# Designing a minibinder for a DprA winged helix domain

The target is a DprA winged helix domain-containing protein from unclassified Acidobacteriota.

Target sequence, possibly a single domain of the protein: MQAEKPEAEQRNLLVAAALNGSEKKLYELLNTEEPLVIDDIVERSGLNSSEVLATLFTLEMKGIIRQLPGKQFSKVLL

Starting minibinder sequence: NHHARLAAVLLMKIRATGAAIDRMIVTFEEYRANGDDDKADRMERRIESDRDFKSDLIDVYREQLRLAAAAQ

Here is the predicted structure of the unmutated complex.
């Protein structure tokens, strides 16, 4: 039996595994400590702005990320 | 149609953002009425930021509708 991983690391692995390509790409770009503005997310992801916006909202609906003032997004602390 | 699917998701976010702005306006007015001007000023800036974001979402939504029509 595998030794238990910290719950946060195990949850992050399960979340990433359930995401589609665009969702996973954005999820892996974001972090919990430093919010990213949409313009940076578009630049780093290589996706167009429409797909980024729709994907960010989808992740927000799943409770995985949150929107912050100034068009910023970060991962949700669990 | 991919563009139509993206437009539908964007419209949901537009509506949610508008509802959040409406609630923040009520809170802002309460802060002003109570003399909590520091809180009112912070809420006003958040309202303005969300209005700007909503405007950006609407522009992208309209573009997706246009692209969906062109793809038929």
């Amino acid at each position: 039996m595998q030794a238990e991983k910290p719950e946060a690391e195990q949850r992050n692995l399960l979340v990433a595994a359930a995401l589609n390509g665009s969702e996973k790409k954005l999820y892996e770009l974001l972090n919990t400590e430093e919010p990213l503005v949409i313009d940076d997310i578009v630049e780093r992801s290589g996706l167009n702005s429409s797909e980024v916006l729709a994907t960010l909202f989808t992740l927000e609906m799943k409770g995985i990320i949150r929107q912050l003032p100034g068009k910023q997004f970060s991962k949700v602390l669990l | 149609n991919h563009h139509a699917r993206l437009a539908a998701v964007l419209l949901m976010k537009i509506r949610a953002t508008g509802a959040a702005i409406d609630r923040m306006i009520v809170t802002f007015e309460e802060y002003r009425a109570n003399g909590d001007d520091d809180k009112a000023d912070r809420m006003e800036r958040r309202i303005e930021s969300d209005r700007d974001f909503k405007s950006d979402l609407i522009d992208v939504y309209r573009e997706q509708l246009r692209l969906a029509a062109a793809a038929q």

All structures and effects on binding described here are computed rather than measured, so they may be mistaken.

1. What does E63R, a charge reversal in the binder's second helix, do to the starting design? It comes out far ahead in the prediction. Glu63 has no steady contact with the target, and Arg63 only grazes the target's Ser50, but the binder as a whole settles into a different position. In its first helix, His2 now rests against the target's Thr58, and Leu6 against Ala54 and Phe57. In exchange, the binder's Val9 leaves Ala54 and Phe57, and its Leu10 leaves Leu53. The gain may owe more to this rearrangement than to the arginine's own faint contact. The variant becomes the parent, the design on which further substitutions are made and against which they are compared.

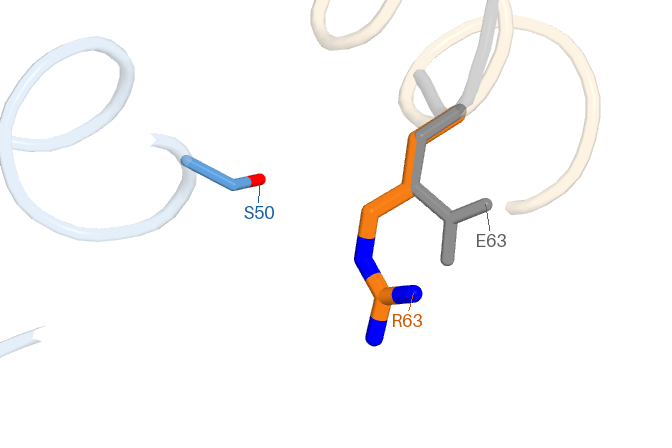
E63R near the target's Ser50, with the old binder laid onto the new pose, the old side chain in gray, the new one in orange and the target residue in blue. Each close-up shows one of several predicted models, with close polar atoms joined by dashes; a bond that most other predictions lack is treated as absent in the text.

2. How does the parent respond to L6F, in the first helix? Predicted affinity is far lower. The binder's Leu6 lies against a hydrophobic patch formed by the target's Ala54, Phe57 and Met61, whereas the Phe6 variant cannot be placed on the target with confidence. Phenylalanine is also hydrophobic, so the likely difficulty is fitting its larger, rigid ring into the space that leucine occupies. The parent keeps Leu6.

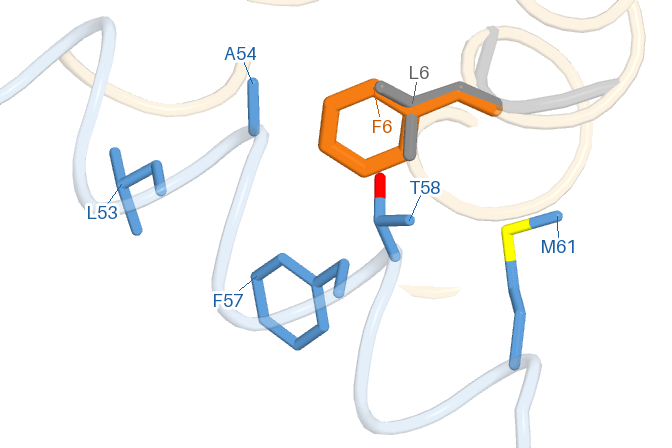
L6F, laid onto the parent's pose, with the target's Leu53, Ala54, Phe57, Thr58 and Met61.

3. What about V9T, one turn farther along the same helix? The calculation strongly disfavors it. In the parent, Val9 leans on the target's Met61; with Thr9, no reliable binding arrangement emerges. Threonine has nearly the shape of valine but replaces a methyl group with a hydroxyl, which may be costly to remove from water when its neighbor is a nonpolar methionine. The substitution is dropped.

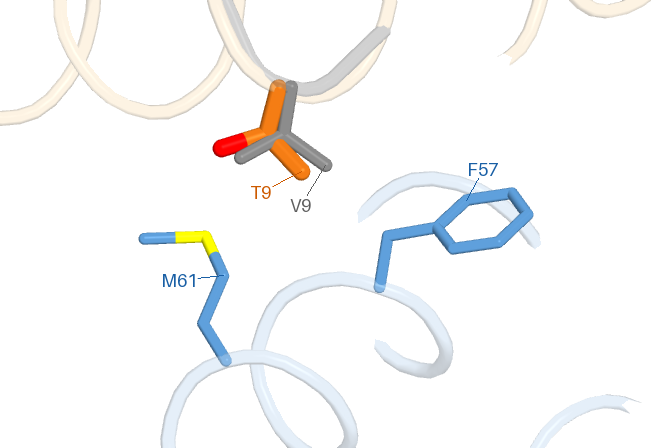
V9T, laid onto the parent's pose, beside the target's Phe57 and Met61.

4. Does S49Q, which lengthens a polar side chain in the second helix, help or hurt? It is predicted to be very damaging. The binder's Ser49 hydrogen bonds to the target's Lys71 through both its backbone and its side chain, while Gln49 hardly meets that lysine. Glutamine can form hydrogen bonds too, but a short side chain probably suits this close approach better. Ser49 stays.

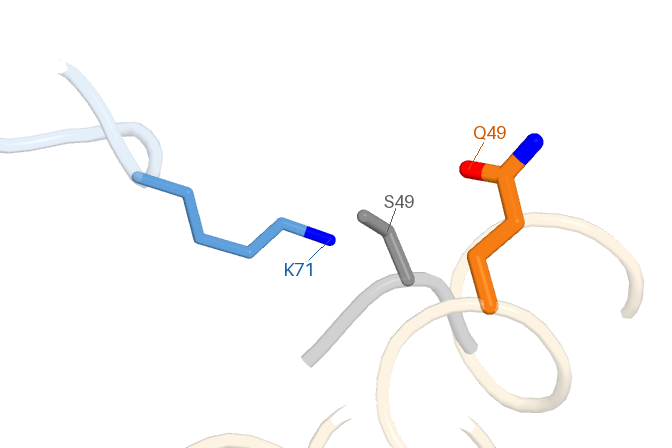
S49Q beside the target's Lys71.

5. What follows when K13R exchanges one positive residue for another in the first helix? The variant comes out behind in the prediction. The binder's Lys13 lies along the target's Phe57, forms a salt bridge with Glu60 and hydrogen bonds to Gln67. Arg13 keeps all of this and adds packing against Gln67. Elsewhere, however, the binder's Ser49 loses its backbone hydrogen bond to Lys71, and its Leu57 comes away from the target's Leu53. Accommodating the broader arginine may therefore disturb how the second helix sits. The parent is unchanged.

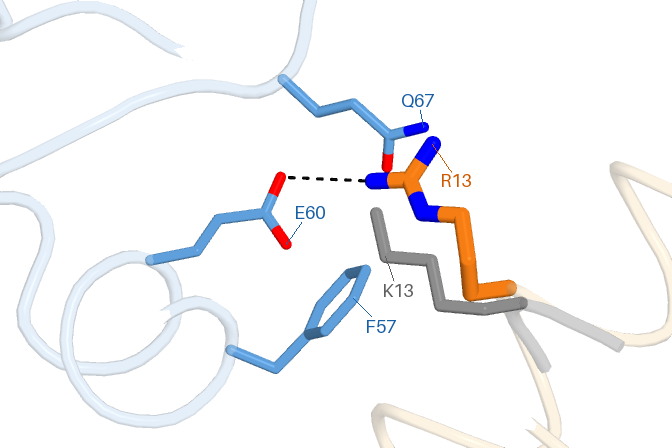
K13R with the target's Phe57, Glu60 and Gln67.

6. And how does K13N fare, with a shorter, neutral side chain at that position? Predicted affinity is lower than the parent's. Asn13 still touches the target's Phe57 and hydrogen bonds to Gln67, but the salt bridge with Glu60 is gone. The binder's Val9 gains contact with Phe57, while its Ser49 again loses the backbone bond to Lys71. The missing charge plausibly contributes, although the arginine result suggests that lysine's shape matters as well. Lys13 is retained.

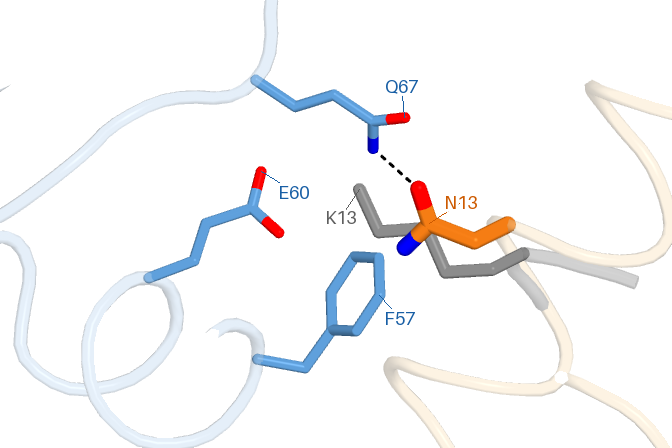
K13N with the target's Phe57, Glu60 and Gln67.

7. What is the effect of L6K, which brings a long, flexible side chain to the first helix? This step falls far behind in the prediction. Where Leu6 covers the target's Ala54, Phe57 and Met61, Lys6 leaves the binder without a dependable placement. Lysine has a hydrocarbon stem, but its charged tip is presumably a poor match for this nonpolar surface. The substitution is not carried forward.

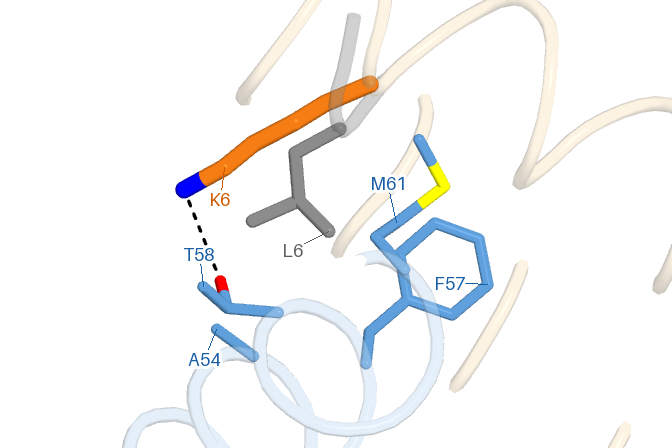
L6K among the target's Ala54, Phe57, Thr58 and Met61.

8. Next door, how does the design take R5I, a change from charged to hydrophobic? It is heavily disfavored by the calculation. The binder's Arg5 only brushes the target's Met61, and Ile5 packs against it, but the contact between the binder's His2 and the target's Thr58 disappears. That trade does not clearly account for so large a drop. It does show that an added hydrophobic contact is no guarantee of a better prediction. Arg5 remains.

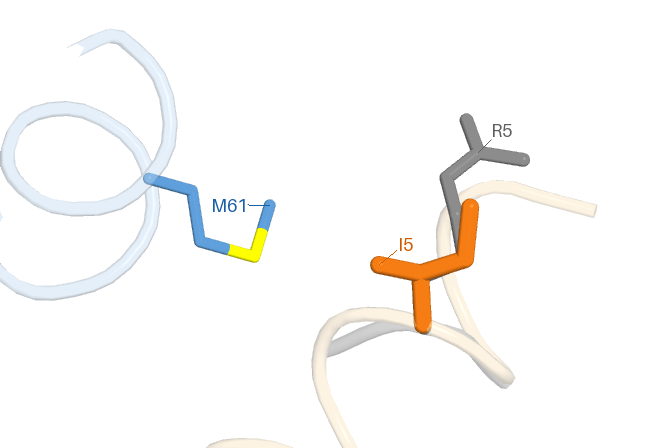
R5I next to the target's Met61.

9. Where does L6D, with its short acidic side chain, leave the design? Far behind the parent in the prediction. Leucine's packing against the target's Ala54, Phe57 and Met61 gives way to a complex too uncertain to interpret. Aspartate offers little nonpolar surface, is costly to bury and tends to weaken a helix from within, and any of these could contribute. Leu6 is kept.

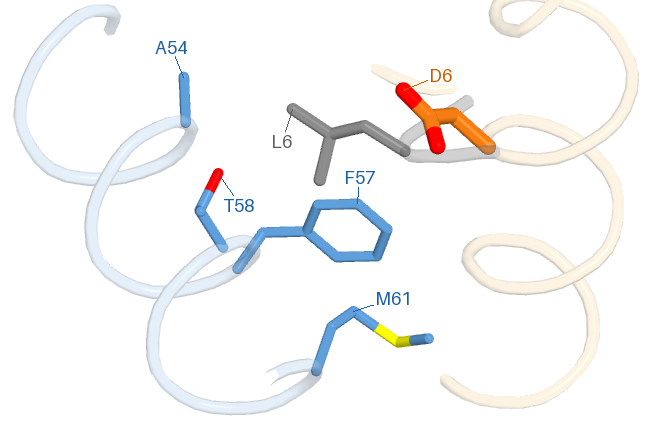
L6D with the target's Ala54, Phe57, Thr58 and Met61.

10. What happens with L6E, whose acidic side chain is one carbon longer? This substitution, too, is predicted to be severely damaging. Leu6 sits on the target's Ala54, Phe57 and Met61, but the Glu6 variant finds no convincing position. Glutamate is comfortable in helices, so a mismatch between its charge and the hydrophobic patch seems a likelier cause than a weakened helix. The parent stands.

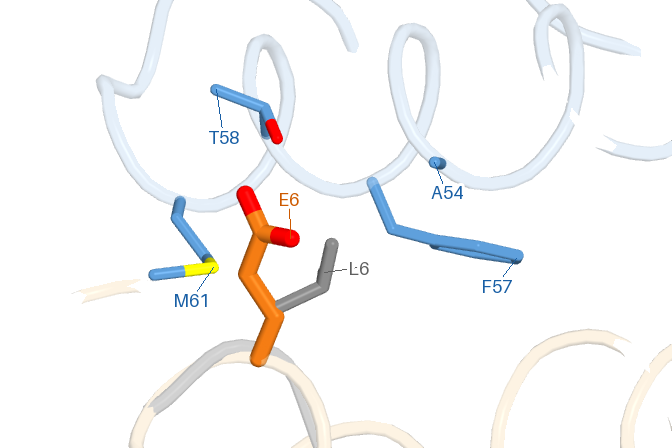
L6E, laid onto the parent's pose, with the target's Ala54, Phe57, Thr58 and Met61.

11. Back in the second helix, what comes of R63W? Predicted affinity is higher. Arg63 makes only glancing contact with the target's Ser50, whereas Trp63 packs against it. Tryptophan's broad, flat ring can probably cover this small residue more steadily than a flexible arginine can. The result also suggests that a positive charge is not essential here, and that the gain in step 1 may have come partly from removing glutamate. The Trp63 variant becomes the parent.

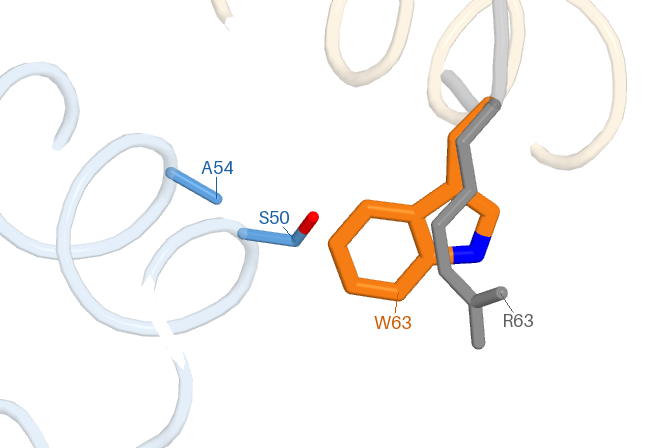
R63W beside the target's Ser50 and Ala54.

12. How does D50E, which lengthens an acidic side chain in the binder's second helix, compare with this parent? The calculation disfavors it. The binder's Asp50 forms a salt bridge with the target's Lys71, but Glu50 scarcely contacts the lysine. As the charge is the same, the extra carbon most likely carries the carboxylate out of position. The binder keeps Asp50.

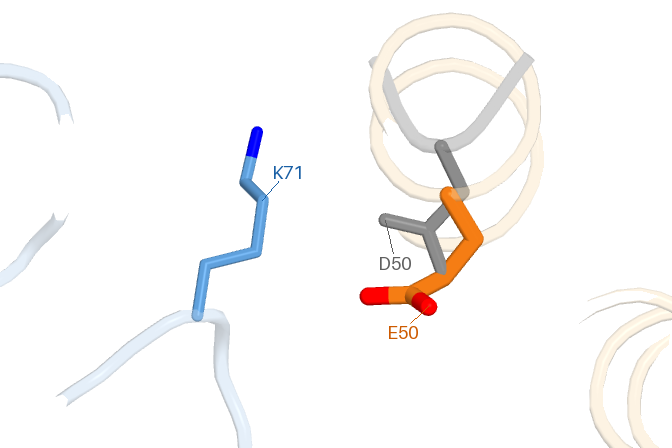
D50E near the target's Lys71.

13. What does S49R do at the neighboring position? Predicted affinity is much lower. The parent's Ser49 hydrogen bonds to the target's Lys71, while the Arg49 variant yields no trustworthy model of the complex. Both glutamine and arginine are much longer than serine, which points to limited room, and arginine may also repel the lysine. The substitution is set aside.

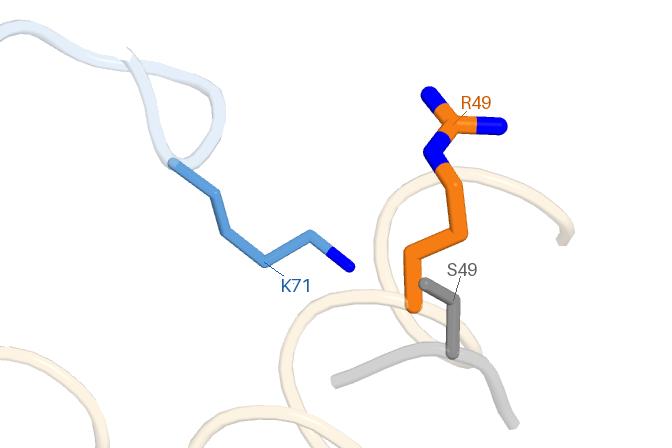
S49R near the target's Lys71.

14. Is the design better or worse off with V9Y, which puts an aromatic ring in the first helix? The substitution is predicted to be advantageous. Val9 rests only on the target's Met61, whereas Tyr9 spreads across Phe57, Glu60 and Met61 and hydrogen bonds to Glu60. The binder's Phe53 also gains contact with the target's Phe57. Tyrosine seems to suit this border between nonpolar and charged surface: its ring covers the nonpolar part and delivers a hydroxyl to the glutamate, a reach that threonine would lack. This variant is the new parent.

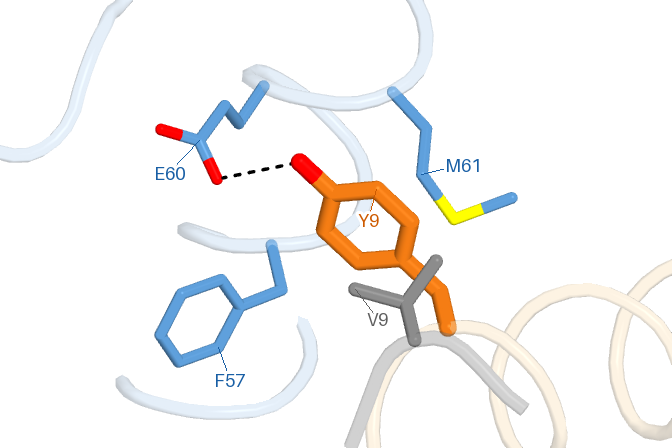
V9Y with the target's Phe57, Glu60 and Met61.

15. What if Y9L then puts an aliphatic side chain there? The variant comes out far behind in the prediction. Tyr9 touches the target's Phe57, Glu60 and Met61, but with Leu9 the binder's position is uncertain. Leucine has neither the flat ring nor the hydroxyl that bonds to Glu60. Valine lacks these too and still supports a defined complex, so side-chain shape may also play a part. Tyr9 stays.

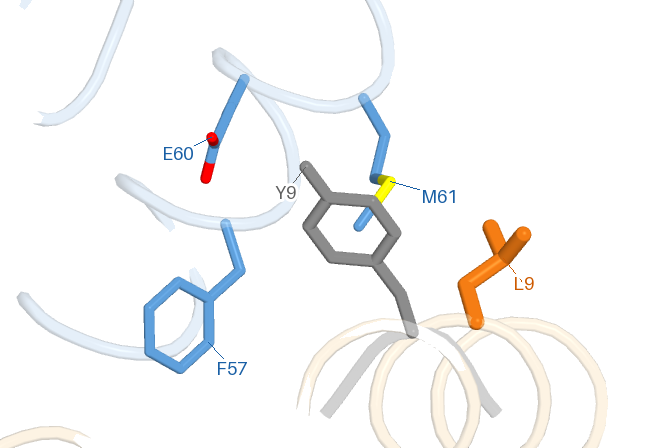
Y9L with the target's Phe57, Glu60 and Met61.

16. How does L6F fare now that the parent carries Tyr9 and Trp63? Once more, the calculation strongly disfavors it. Leu6 still nestles against the target's Ala54, Phe57 and Met61, and Phe6 again leaves the binding arrangement unresolved. The same result in two backgrounds strengthens the inference that the ring itself fits poorly. The parent retains Leu6.

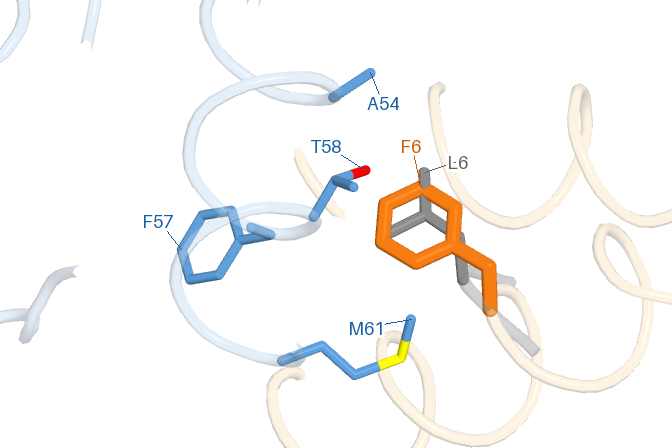
L6F among the target's Ala54, Phe57, Thr58 and Met61.

17. What is the result of Y9A, which brings in a small, helix-forming residue? It is predicted to be highly damaging. Ala9 still touches the target's Met61, but tyrosine's packing against Phe57 and Glu60 is lost, along with its hydrogen bond to Glu60. Contact with Met61 alone apparently cannot replace that wider coverage, and Tyr9 is kept.

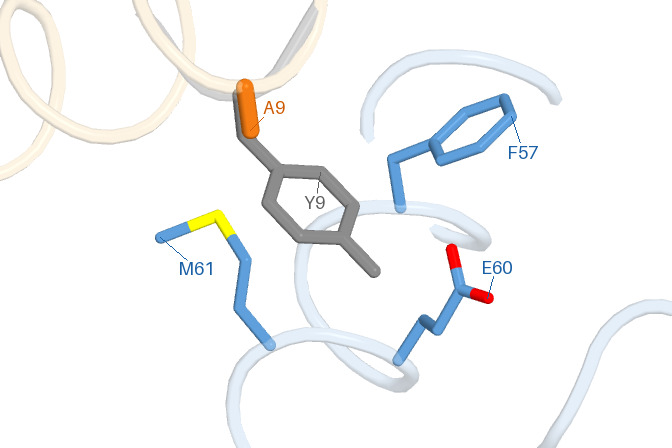
Y9A with the target's Phe57, Glu60 and Met61.

The best design overall is the one from step 14, which differs from the start by V9Y and E63W, the latter reached by way of arginine. It comes out far ahead of the starting design in the prediction, and its interface is modelled with confidence.

Final sequence: NHHARLAAYLLMKIRATGAAIDRMIVTFEEYRANGDDDKADRMERRIESDRDFKSDLIDVYRWQLRLAAAAQ

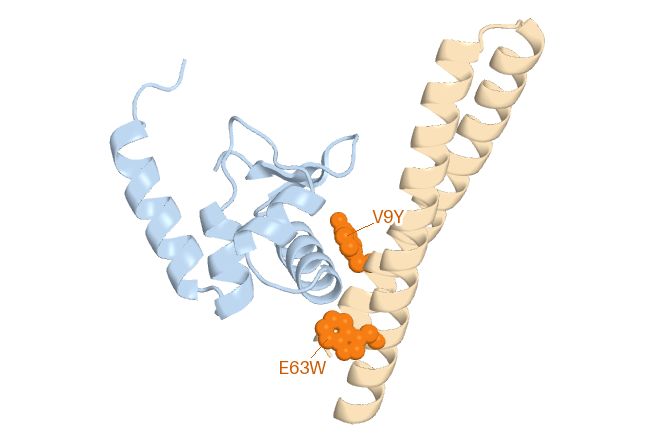
The whole final complex, with the target in pale blue, the binder in pale orange and the side chains that differ from the start, Tyr9 and Trp63, as orange spheres.

Against this target, the predictions favor a binder whose first helix covers the hydrophobic patch of Ala54, Phe57 and Met61 and pairs with the polar residues beside it. Binder position 6 does best with leucine, a nonpolar side chain of moderate size. Position 9 does best with tyrosine, which combines packing with a hydrogen bond to the target's Glu60, and position 13 with lysine, which spans the target's Phe57, Glu60 and Gln67. In the second helix, the calculation prefers the short, polar Ser49 and Asp50 near the target's Lys71, although the Asp50 salt bridge is not among the final model's contacts. At position 63 it prefers a broad tryptophan ring against the target's Ser50.

The rest of the modelled interface comes from the binder's His2, on the target's Thr58, and its nonpolar Leu10, Phe53, Leu57 and Val60, gathered around the target's Leu53 and Phe57. These positions are not varied, so their preferences remain untested. The predictions argue against a charge or a phenylalanine at binder position 6, threonine, leucine or alanine at 9, arginine or asparagine at 13, isoleucine at 5 and glutamate at 63. They also discourage longer side chains at 49 and 50, even ones that preserve polarity or charge.